The target is a DUF1828 domain-containing protein from Vagococcus, with the sequence: MTYAELLLLSDHYDDEKEFLGDGYFRLRQKDGQHYELAYLKADACGTTSVNPQITVEVIDKKVRAVSLLDLFSTPVRNISESEATETLLEQELVALVLKFKAAKDL

The starting binder is an antibody Fv: VH: EVKLEESGGGLVQPGGSMKLSCVASGFTFSKGFMNWVRQSPEKGLDWVAEILNKKNNYVTHYAESVKGRFTISRDDSKNSVYLQMNNLRPEDTGIYYCTPGARPLEYWGQGTLVTVSA VL: DVVMTQTPLSLPVSLGDQASISCRSSQSLLSSTGTTFLHWFLQKPGQSPKLLIYKVSNRASGVPERFSGSGSGTDFTLKISRVEAEDLGVYFCSQADYYPFTFGGGTKLEIK

Structure prediction before any mutation:
């Protein structure tokens, strides 16, 4: 994902989750360099669980996936950035971004 | 209806300073990104600066040719964006437009003319 | 910086002709997520630029169907199927995929 695409999504999504179709979407800035993109589904406890939440880091206008949390999957996934996970994290980020774009026809 | 009204342009000598203003209406200003774009016969259309919204910590971006000399700012309570221009040069001459939106710079004002001439 | 090159610089036409304007970027605007911020504007004499086409192929509100955009990567095209008098002016392409945002030099559409 490019920085331009991240800013496009940040213009269309809020840090409060929004129901669109069959799940919830959230995009929030954690700090000056980190954003969280999340898709959430209703769980059995009457709350919502991330499926997934991906944290990206922005340095010099470049976007990089640094972690993934999925509390809806079985087993749950908690993936940190490493040489072994870099490709997986980027693939999951692409999939999540496409979901965000499709939900608002972006 | 989106309206953008730029003001503050005029004639200034090289090395001088000037502050442009733009008042906007017809959209949720506080959620928009704001830009300045200039136009001259010599250089055509030339992006100058961007300021993001509050959610994005009002982060600013500048064209290299103006970095360190120009400062973009905004006042969401007044639906206004500003461009403070210092150490002006003849190549800064042009019509300055303010434009909202993340991409594609959808709405443009009438512009305000800045002339930098000895 | 991404340099945007438009051809031709001037395009003389007769009313009713098809017109085609080319825009080339100095680097690819392809994205793995499929978003390309390549836009087209029309500036009529004495007016500010107005958005015609955004994100390669999407017509802005109120833009007639005779305007179409296409392209990918580095090569992009604006087509006008039948030129009308109201279409005359200067056309600009732009990219907002990378900072700084950059514009083409313009193509003047004028009567033969």
């Amino acid at each position: 994902m490019t920085y331009a695409e991240l800013l496009l999504l940040s213009d269309h999504y809020d840090d409060e989750k929004e129901f669109l179709g069959d799940g919830y979407f959230r995009l929030r800035q954690k700090d000056g360099q980190h954003y969280e993109l999340a898709y959430l589904k209703a769980d059995a406890c009457g709350t919502t669980s991330v499926n997934p939440q991906i944290t990206v880091e922005v340095i010099d206008k470049k976007v990089r996936a640094v972690s993934l949390l999925d509390l809806f999957s079985t087993p749950v996934r908690n993936i940190s950035e490493s040489e072994a996970t870099e490709t997986l994290l980027e693939q999951e980020l692409v999939a999540l971004v496409l979901k965000f774009k499709a939900a608002k026809d972006l | 209806e989106v309206k953008l009204e730029e003001s503050g342009g005029g004639l200034v000598q090289p090395g001088g300073s000037m502050k442009l203003s733009c008042v906007a209406s017809g959209f949720t200003f506080s959620k928009g990104f704001m830009n300045w774009v200039r136009q001259s016969p010599e250089k055509g259309l030339d992006w100058v600066a961007e300021i993001l919204n509050k959610k994005n910590n009002y982060v600013t971006h500048y064209a290299e040719s103006v970095k360190g000399r120009f400062t973009i700012s905004r006042d969401d309570s007044k639906n206004s964006v500003y461009l403070q221009m210092n150490n002006l040069r003849p190549e800064d001459t042009g019509i300055y437009y303010c434009t909202p939106g993340a991409r594609p710079l959808e709405y443009w004002g009438q512009g305000t003319l800045v002339t930098v001439s000895a | 910086d991404v340099v945007m090159t438009q051809t031709p610089l001037s395009l003389p036409v007769s009313l009713g002709d098809q017109a085609s304007i080319s825009c080339r970027s100095s680097q690819s605007l392809l994205s793995s997520t499929g978003t390309t911020f390549l836009h087209w504007f029309l500036q009529k004499p004495g007016q500010s630029p107005k958005l015609l086409i955004y994100k390669v192929s999407n017509r802005a509100s109120g833009v007639p169907e005779r305007f179409s955009g296409s392209g990918s990567g580095t090569d992009f095209t604006l087509k006008i199927s039948r030129v009308e008098a109201e279409d005359l002016g200067v056309y600009f392409c732009s990219q907002a995929d990378y900072y700084p945002f950059t514009f083409g030099g313009g193509t003047k559409l004028e009567i033969k």

Numbering is sequential along each chain; binder residues carry VH or VL, and unprefixed residues belong to the target. All structures and binding effects here come from computation, not measurement.

The site centres on the target's N-terminal helix. VH H61 and VL Y99 rest against Y3 and the loop residue K61, VH F33 and VH L52 cover L7, and CDR-L1 meets E5 along with helical V94, V97 and K101. CDR-H2 adds hydrogen bonds to S10, Y13 and the strand residues L27, Q29 and Y35. Each candidate is built on and compared with the incumbent, the best design so far.

The first candidate, VL S32T + VL K55R, changes a CDR-L1 serine that grazes M1 and V94 and a CDR-L2 lysine that grazes L106. It is predicted to be beneficial and becomes the incumbent. Both positions stay peripheral, with VL R55 also approaching L8, while VH N56 gains packing against Y35 and VH H61 loses its hydrogen bond to Y3. These small shifts do not clearly explain the gain.

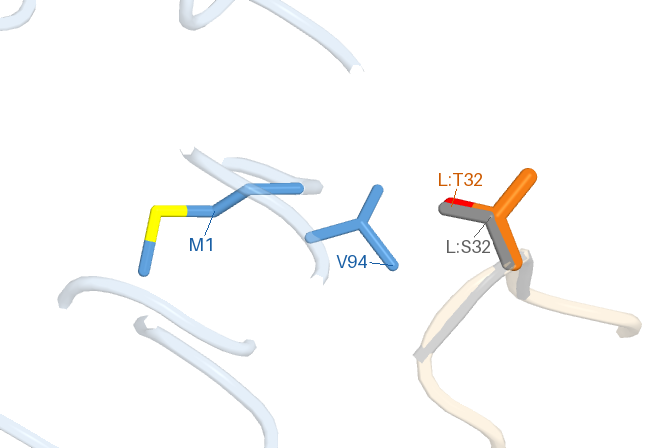
VL S32T beside M1 and V94, with the old side chain gray, the new one orange and target residues blue. Dashes in these pictures mark polar contacts in a single prediction; the text goes by what most predictions agree on, which may be fewer bonds.

VL F37S + VL D97N replaces a CDR-L1 ring lying against A4, E5 and L8 and a CDR-L3 aspartate that just reaches A4. The pair is expected to reduce affinity greatly. No reliable complex emerges; serine may be too small and polar to cover this helix face.

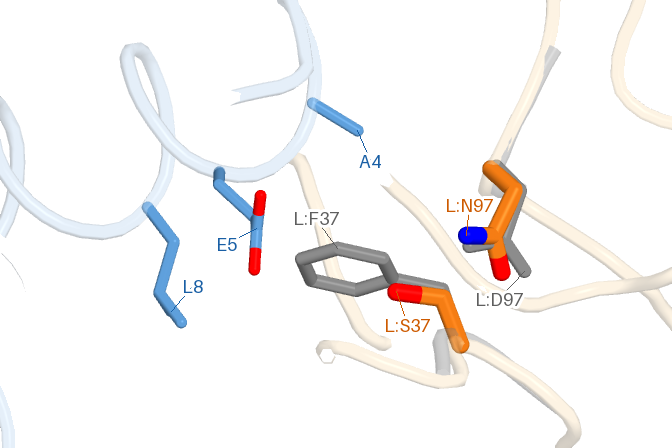
VL F37S + VL D97N laid onto the incumbent's pose, with A4, E5 and L8.

VL F37L + VL R55K exchanges the same ring for leucine and reverts the arginine near L8 and L106. This candidate is expected to be a weaker binder. VL L37 only brushes A4, VH R103 shifts from A4 to L8, and VH A102 loses its packing against D11. Thinner coverage of the helix is a likely cause, although the reversion may contribute.

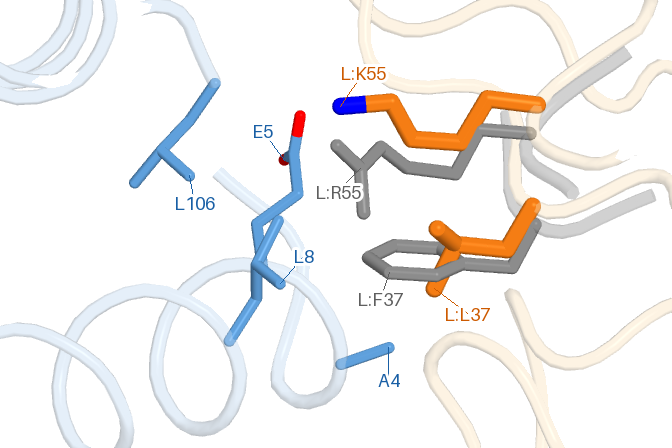
VL F37L + VL R55K with A4, E5, L8 and L106.

VH F33L + VH A102Y alters the CDR-H1 contact with L7 and the CDR-H3 contact with D11. The combination is predicted to be neutral, and the incumbent stays. VH L33 and VH Y102 merely skim L7 and L8, respectively, suggesting some latitude at both positions.

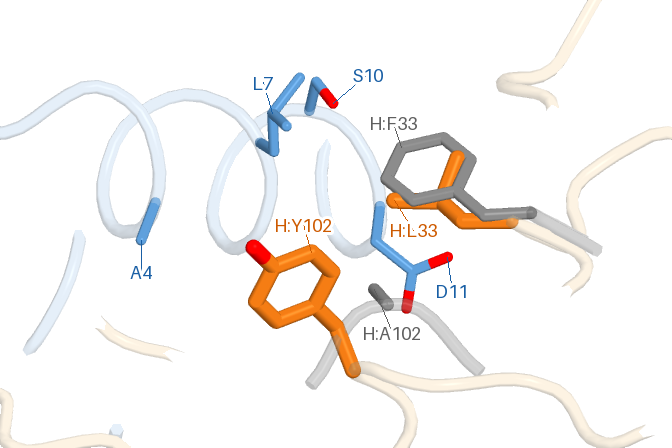
VH F33L + VH A102Y with A4, L7, S10 and D11.

In VH K31T + VL T33A, the outgoing CDR-H1 lysine lightly touches D11 and D14, while the outgoing CDR-L1 threonine hydrogen-bonds to E5 and sits against V94 and V97. The result is predicted to be strongly deleterious. VL A33 keeps V97 and a backbone hydrogen bond to K101 but loses E5 and V94, and VH K55 loses its links to D15 and L27. The missing hydroxyl plausibly accounts for part of the cost.

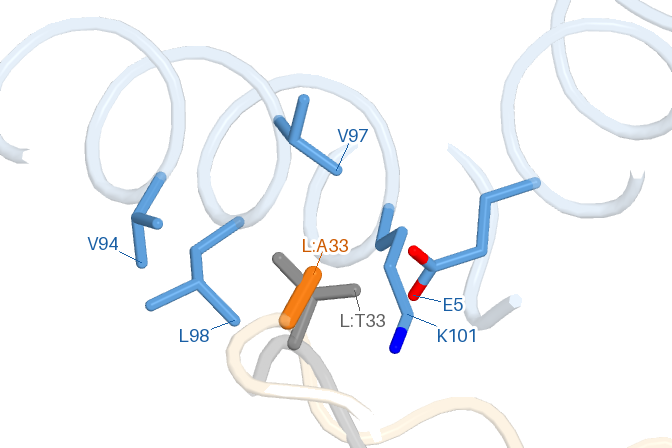
VL T33A with E5, V94, V97, L98 and K101.

VH L52F + VL F37H enlarges the CDR-H2 residue over L7 and puts a more polar ring at the contact with A4, E5 and L8. A much weaker binder is expected. The complex cannot be placed with confidence, so crowding at L7 and poorer nonpolar contact remain conjectures.

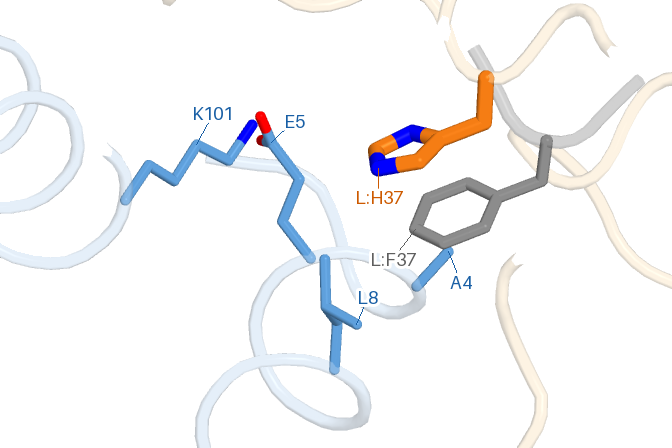
VL F37H with A4, E5, L8 and K101.

VL T33H + VL T35Y substitutes both CDR-L1 threonines that hydrogen-bond to E5 and K101. The mutations are expected to reduce affinity sharply. The binding mode becomes uncertain, perhaps because bulky rings cannot reproduce the short reach of the threonine hydroxyls.

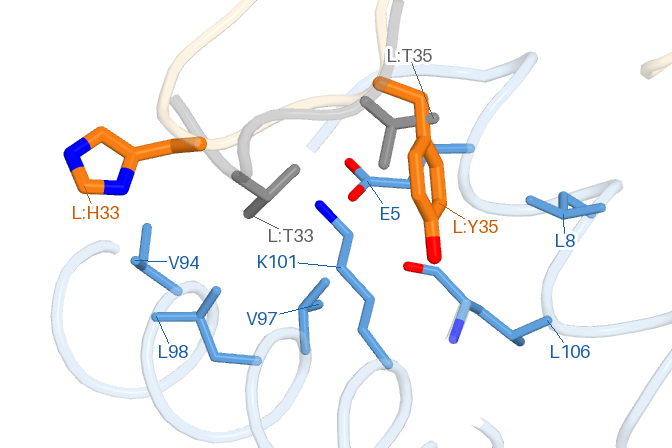
VL T33H + VL T35Y with target residues including E5, V94, V97 and K101.

VH N57E + VL D97L changes a CDR-H2 asparagine, which in the incumbent skirts Q29, D31 and G32, and the aspartate near A4. This pair is predicted to be highly deleterious and gives no dependable pose. Glutamate could be repelled by D31, but losing VL D97 may matter as much.

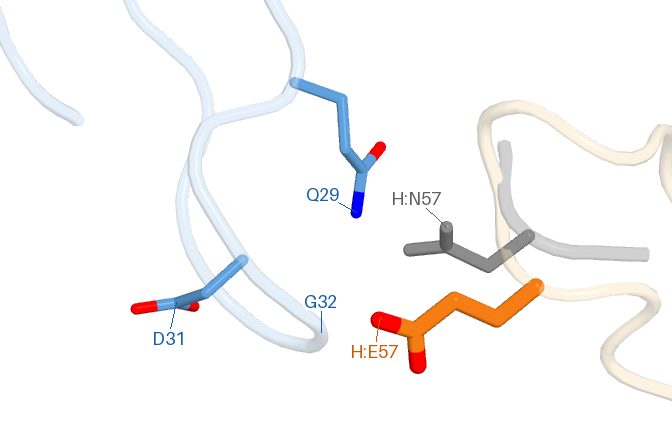
VH N57E laid onto the incumbent's pose, with Q29, D31 and G32.

VH R103F + VL F37L replaces the CDR-H3 arginine resting on A4 and the ring covering A4, E5 and L8. The candidate is expected to enhance affinity, and both mutations join the incumbent. VH F103 spans A4, L7 and L8, VL L37 holds A4, and VL R55 settles against L106. Since VL F37L appeared earlier in a deleterious pair, its effect may depend on context: the new VH ring probably supplies the hydrophobic coverage that VL gives up.

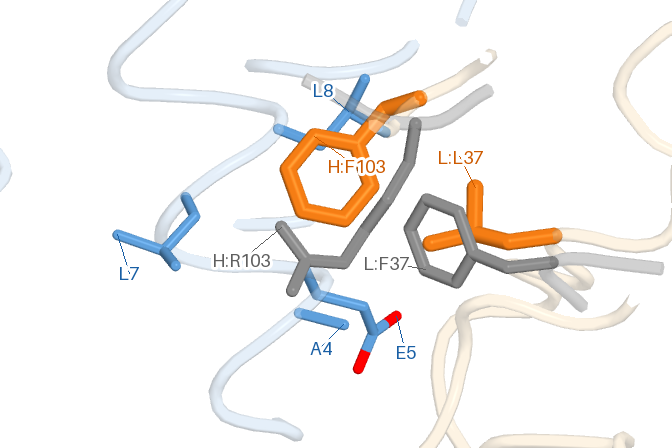
VH R103F + VL F37L with A4, E5, L7 and L8.

VL D97S + VL Y99K changes two CDR-L3 residues, the aspartate bordering T2 and A4 and the tyrosine against Y3 and K61. A large loss of affinity is predicted, with no well-defined complex. Lysine would remove aromatic packing and bring positive charge close to K61.

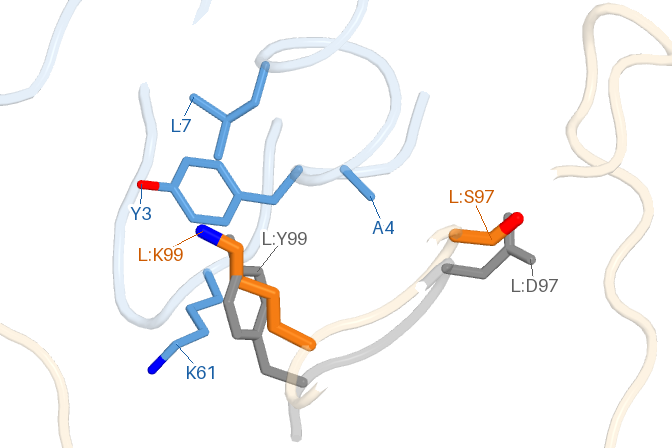
VL D97S + VL Y99K laid onto the incumbent's pose, with Y3, A4, L7 and K61.

VH F33A + VL Y99W truncates the ring over L7 and enlarges the one against Y3 and K61. It is expected to be a far weaker binder. No trustworthy pose is available to show why, though alanine may leave L7 more exposed than leucine did.

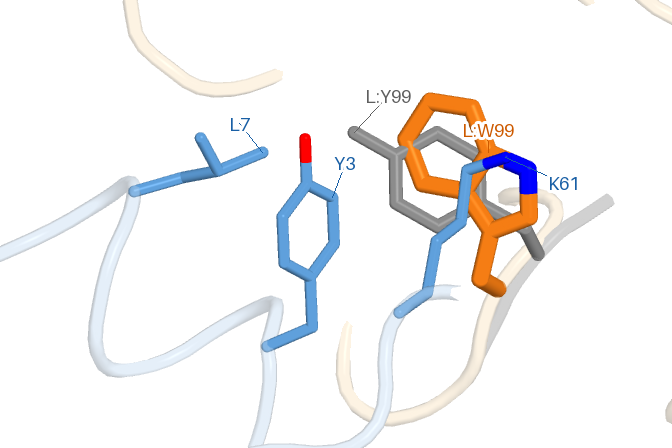
VL Y99W with Y3, L7 and K61.

VL T35F + VL Y99L removes the hydroxyl bonded to E5 and K101 and makes the contact with Y3 and K61 aliphatic. These mutations are predicted to be strongly deleterious. VL F35 lies against E5, L8, L9 and K101 without hydrogen bonds, and VL L99 keeps both partners. Despite new contacts at D11, VH L52, VH H61 and VH F103 each lose packing, so added nonpolar contact seems a poor substitute for the original fit.

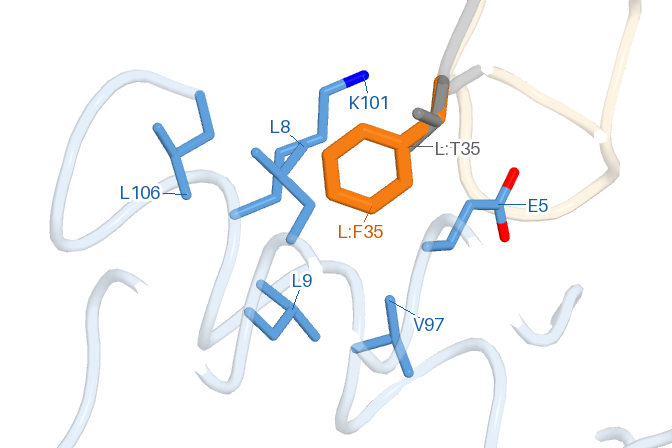
VL T35F with target residues including E5, L8, L9 and K101.

VL T35Y + VL Y99W places larger aromatics at those same two contacts. Affinity is expected to fall steeply. VL W99 retains Y3 and K61, but VL Y35 leaves E5 and K101 for D105 and L106. VH contacts also rearrange, with gains at S10, D11 and D14 and losses at A4, Y35 and K61. The tyrosine hydroxyl probably sits too far out to stand in for threonine's.

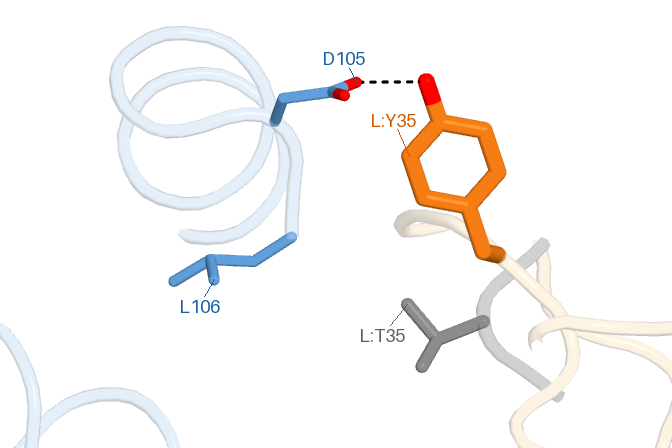
VL T35Y with D105 and L106, the incumbent laid onto the candidate's pose.

VH F103V + VL T35G shrinks the ring spanning A4, L7 and L8 and deletes the side chain linking E5 and K101. The candidate is expected to be a much weaker binder. VH V103 only grazes H12, VL G35 bonds to E5 through its backbone, and VL T33 loses its bond to K101. Both the hydrophobic patch and the polar network appear to suffer.

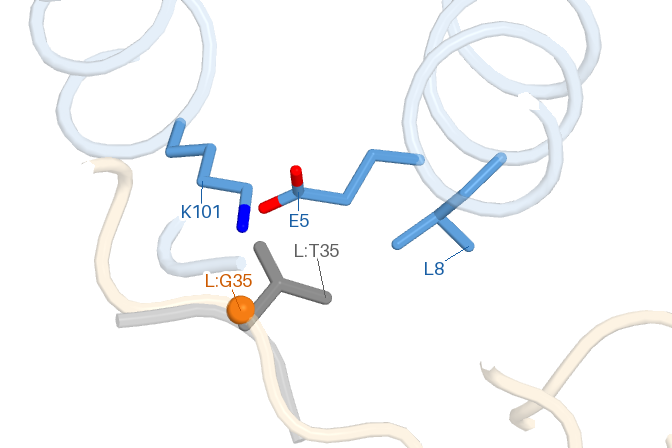
VL T35G with E5, L8 and K101.

VL G34P + VL Y98R alters a CDR-L1 glycine in marginal contact with K101 and a CDR-L3 tyrosine in marginal contact with T2. The effect is predicted to be severely deleterious, and the pose is unresolved. Proline may distort the backbone between the two hydrogen-bonding threonines, though the arginine cannot be excluded as a cause.

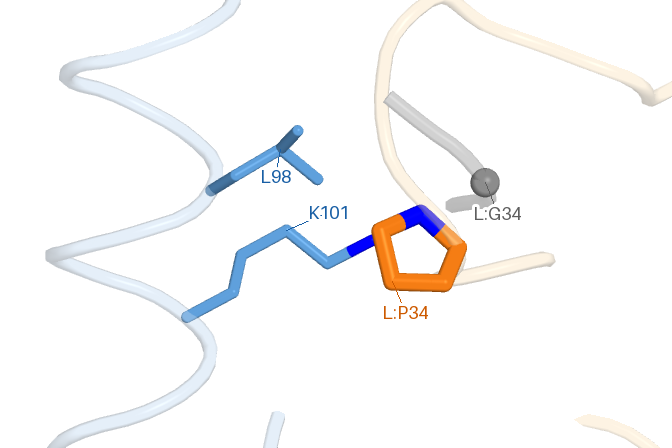
VL G34P laid onto the incumbent's pose, with L98 and K101.

VL T32I + VL D97N changes residues that lightly contact M1 and V94, and T2 and A4, respectively. The pair is expected to reduce affinity greatly and yields no credible complex. Such slight contacts do not explain the loss; VL D97 might instead support the shape of its loop.

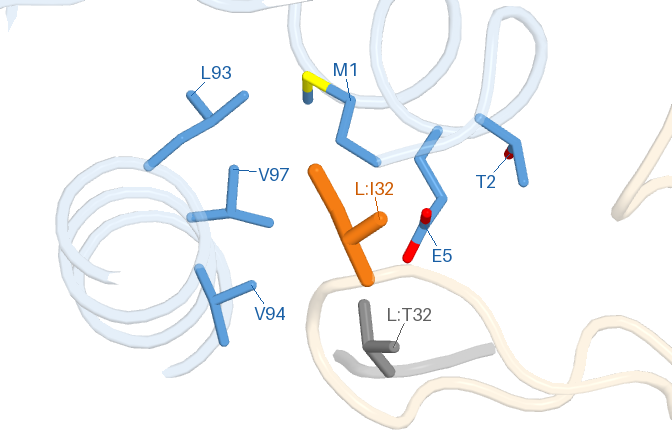
VL T32I laid onto the incumbent's pose, with target residues including M1, T2, E5 and V94.

The best design carries VH R103F + VL S32T + VL F37L + VL K55R: VH: EVKLEESGGGLVQPGGSMKLSCVASGFTFSKGFMNWVRQSPEKGLDWVAEILNKKNNYVTHYAESVKGRFTISRDDSKNSVYLQMNNLRPEDTGIYYCTPGAFPLEYWGQGTLVTVSA VL: DVVMTQTPLSLPVSLGDQASISCRSSQSLLSTTGTTLLHWFLQKPGQSPKLLIYRVSNRASGVPERFSGSGSGTDFTLKISRVEAEDLGVYFCSQADYYPFTFGGGTKLEIK

It is expected to be a much stronger binder than the starting Fv, and its interface is modelled with moderate confidence.

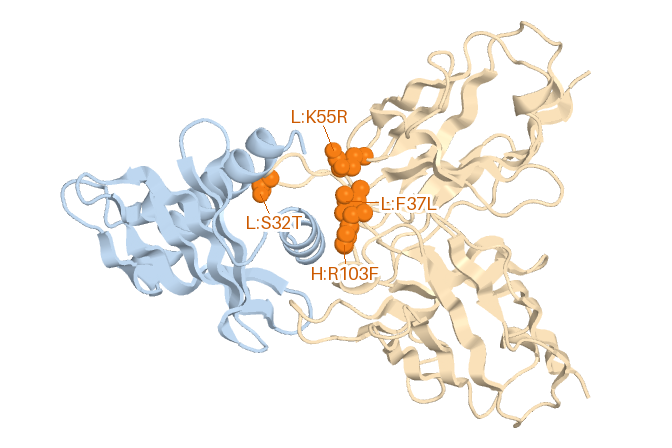
The final complex, with the target pale blue, the binder pale orange and side chains that differ from the start as orange spheres.

Because mutations come in pairs, preferences at single positions are inferences. The predictions favor hydrophobic coverage of A4, L7 and L8, supplied by an aromatic VH F103 together with VL L37, VH L52 and a sizeable nonpolar residue at VH 33. They favor short hydroxyl side chains at VL T33 and VL T35, separated by glycine, to engage E5 and K101. Around this core, VL Y99 and VH H61 hold Y3 and K61, VH K55 pairs with D15, VH N56 and VH N57 bond to Y35 and Q29, and VL R55 reaches D105 and L106. They disfavor enlarging or truncating the two hydrogen-bonding threonines, placing polar residues at VL 37, and replacing VL Y99 or VL D97, even though the aspartate makes little direct contact.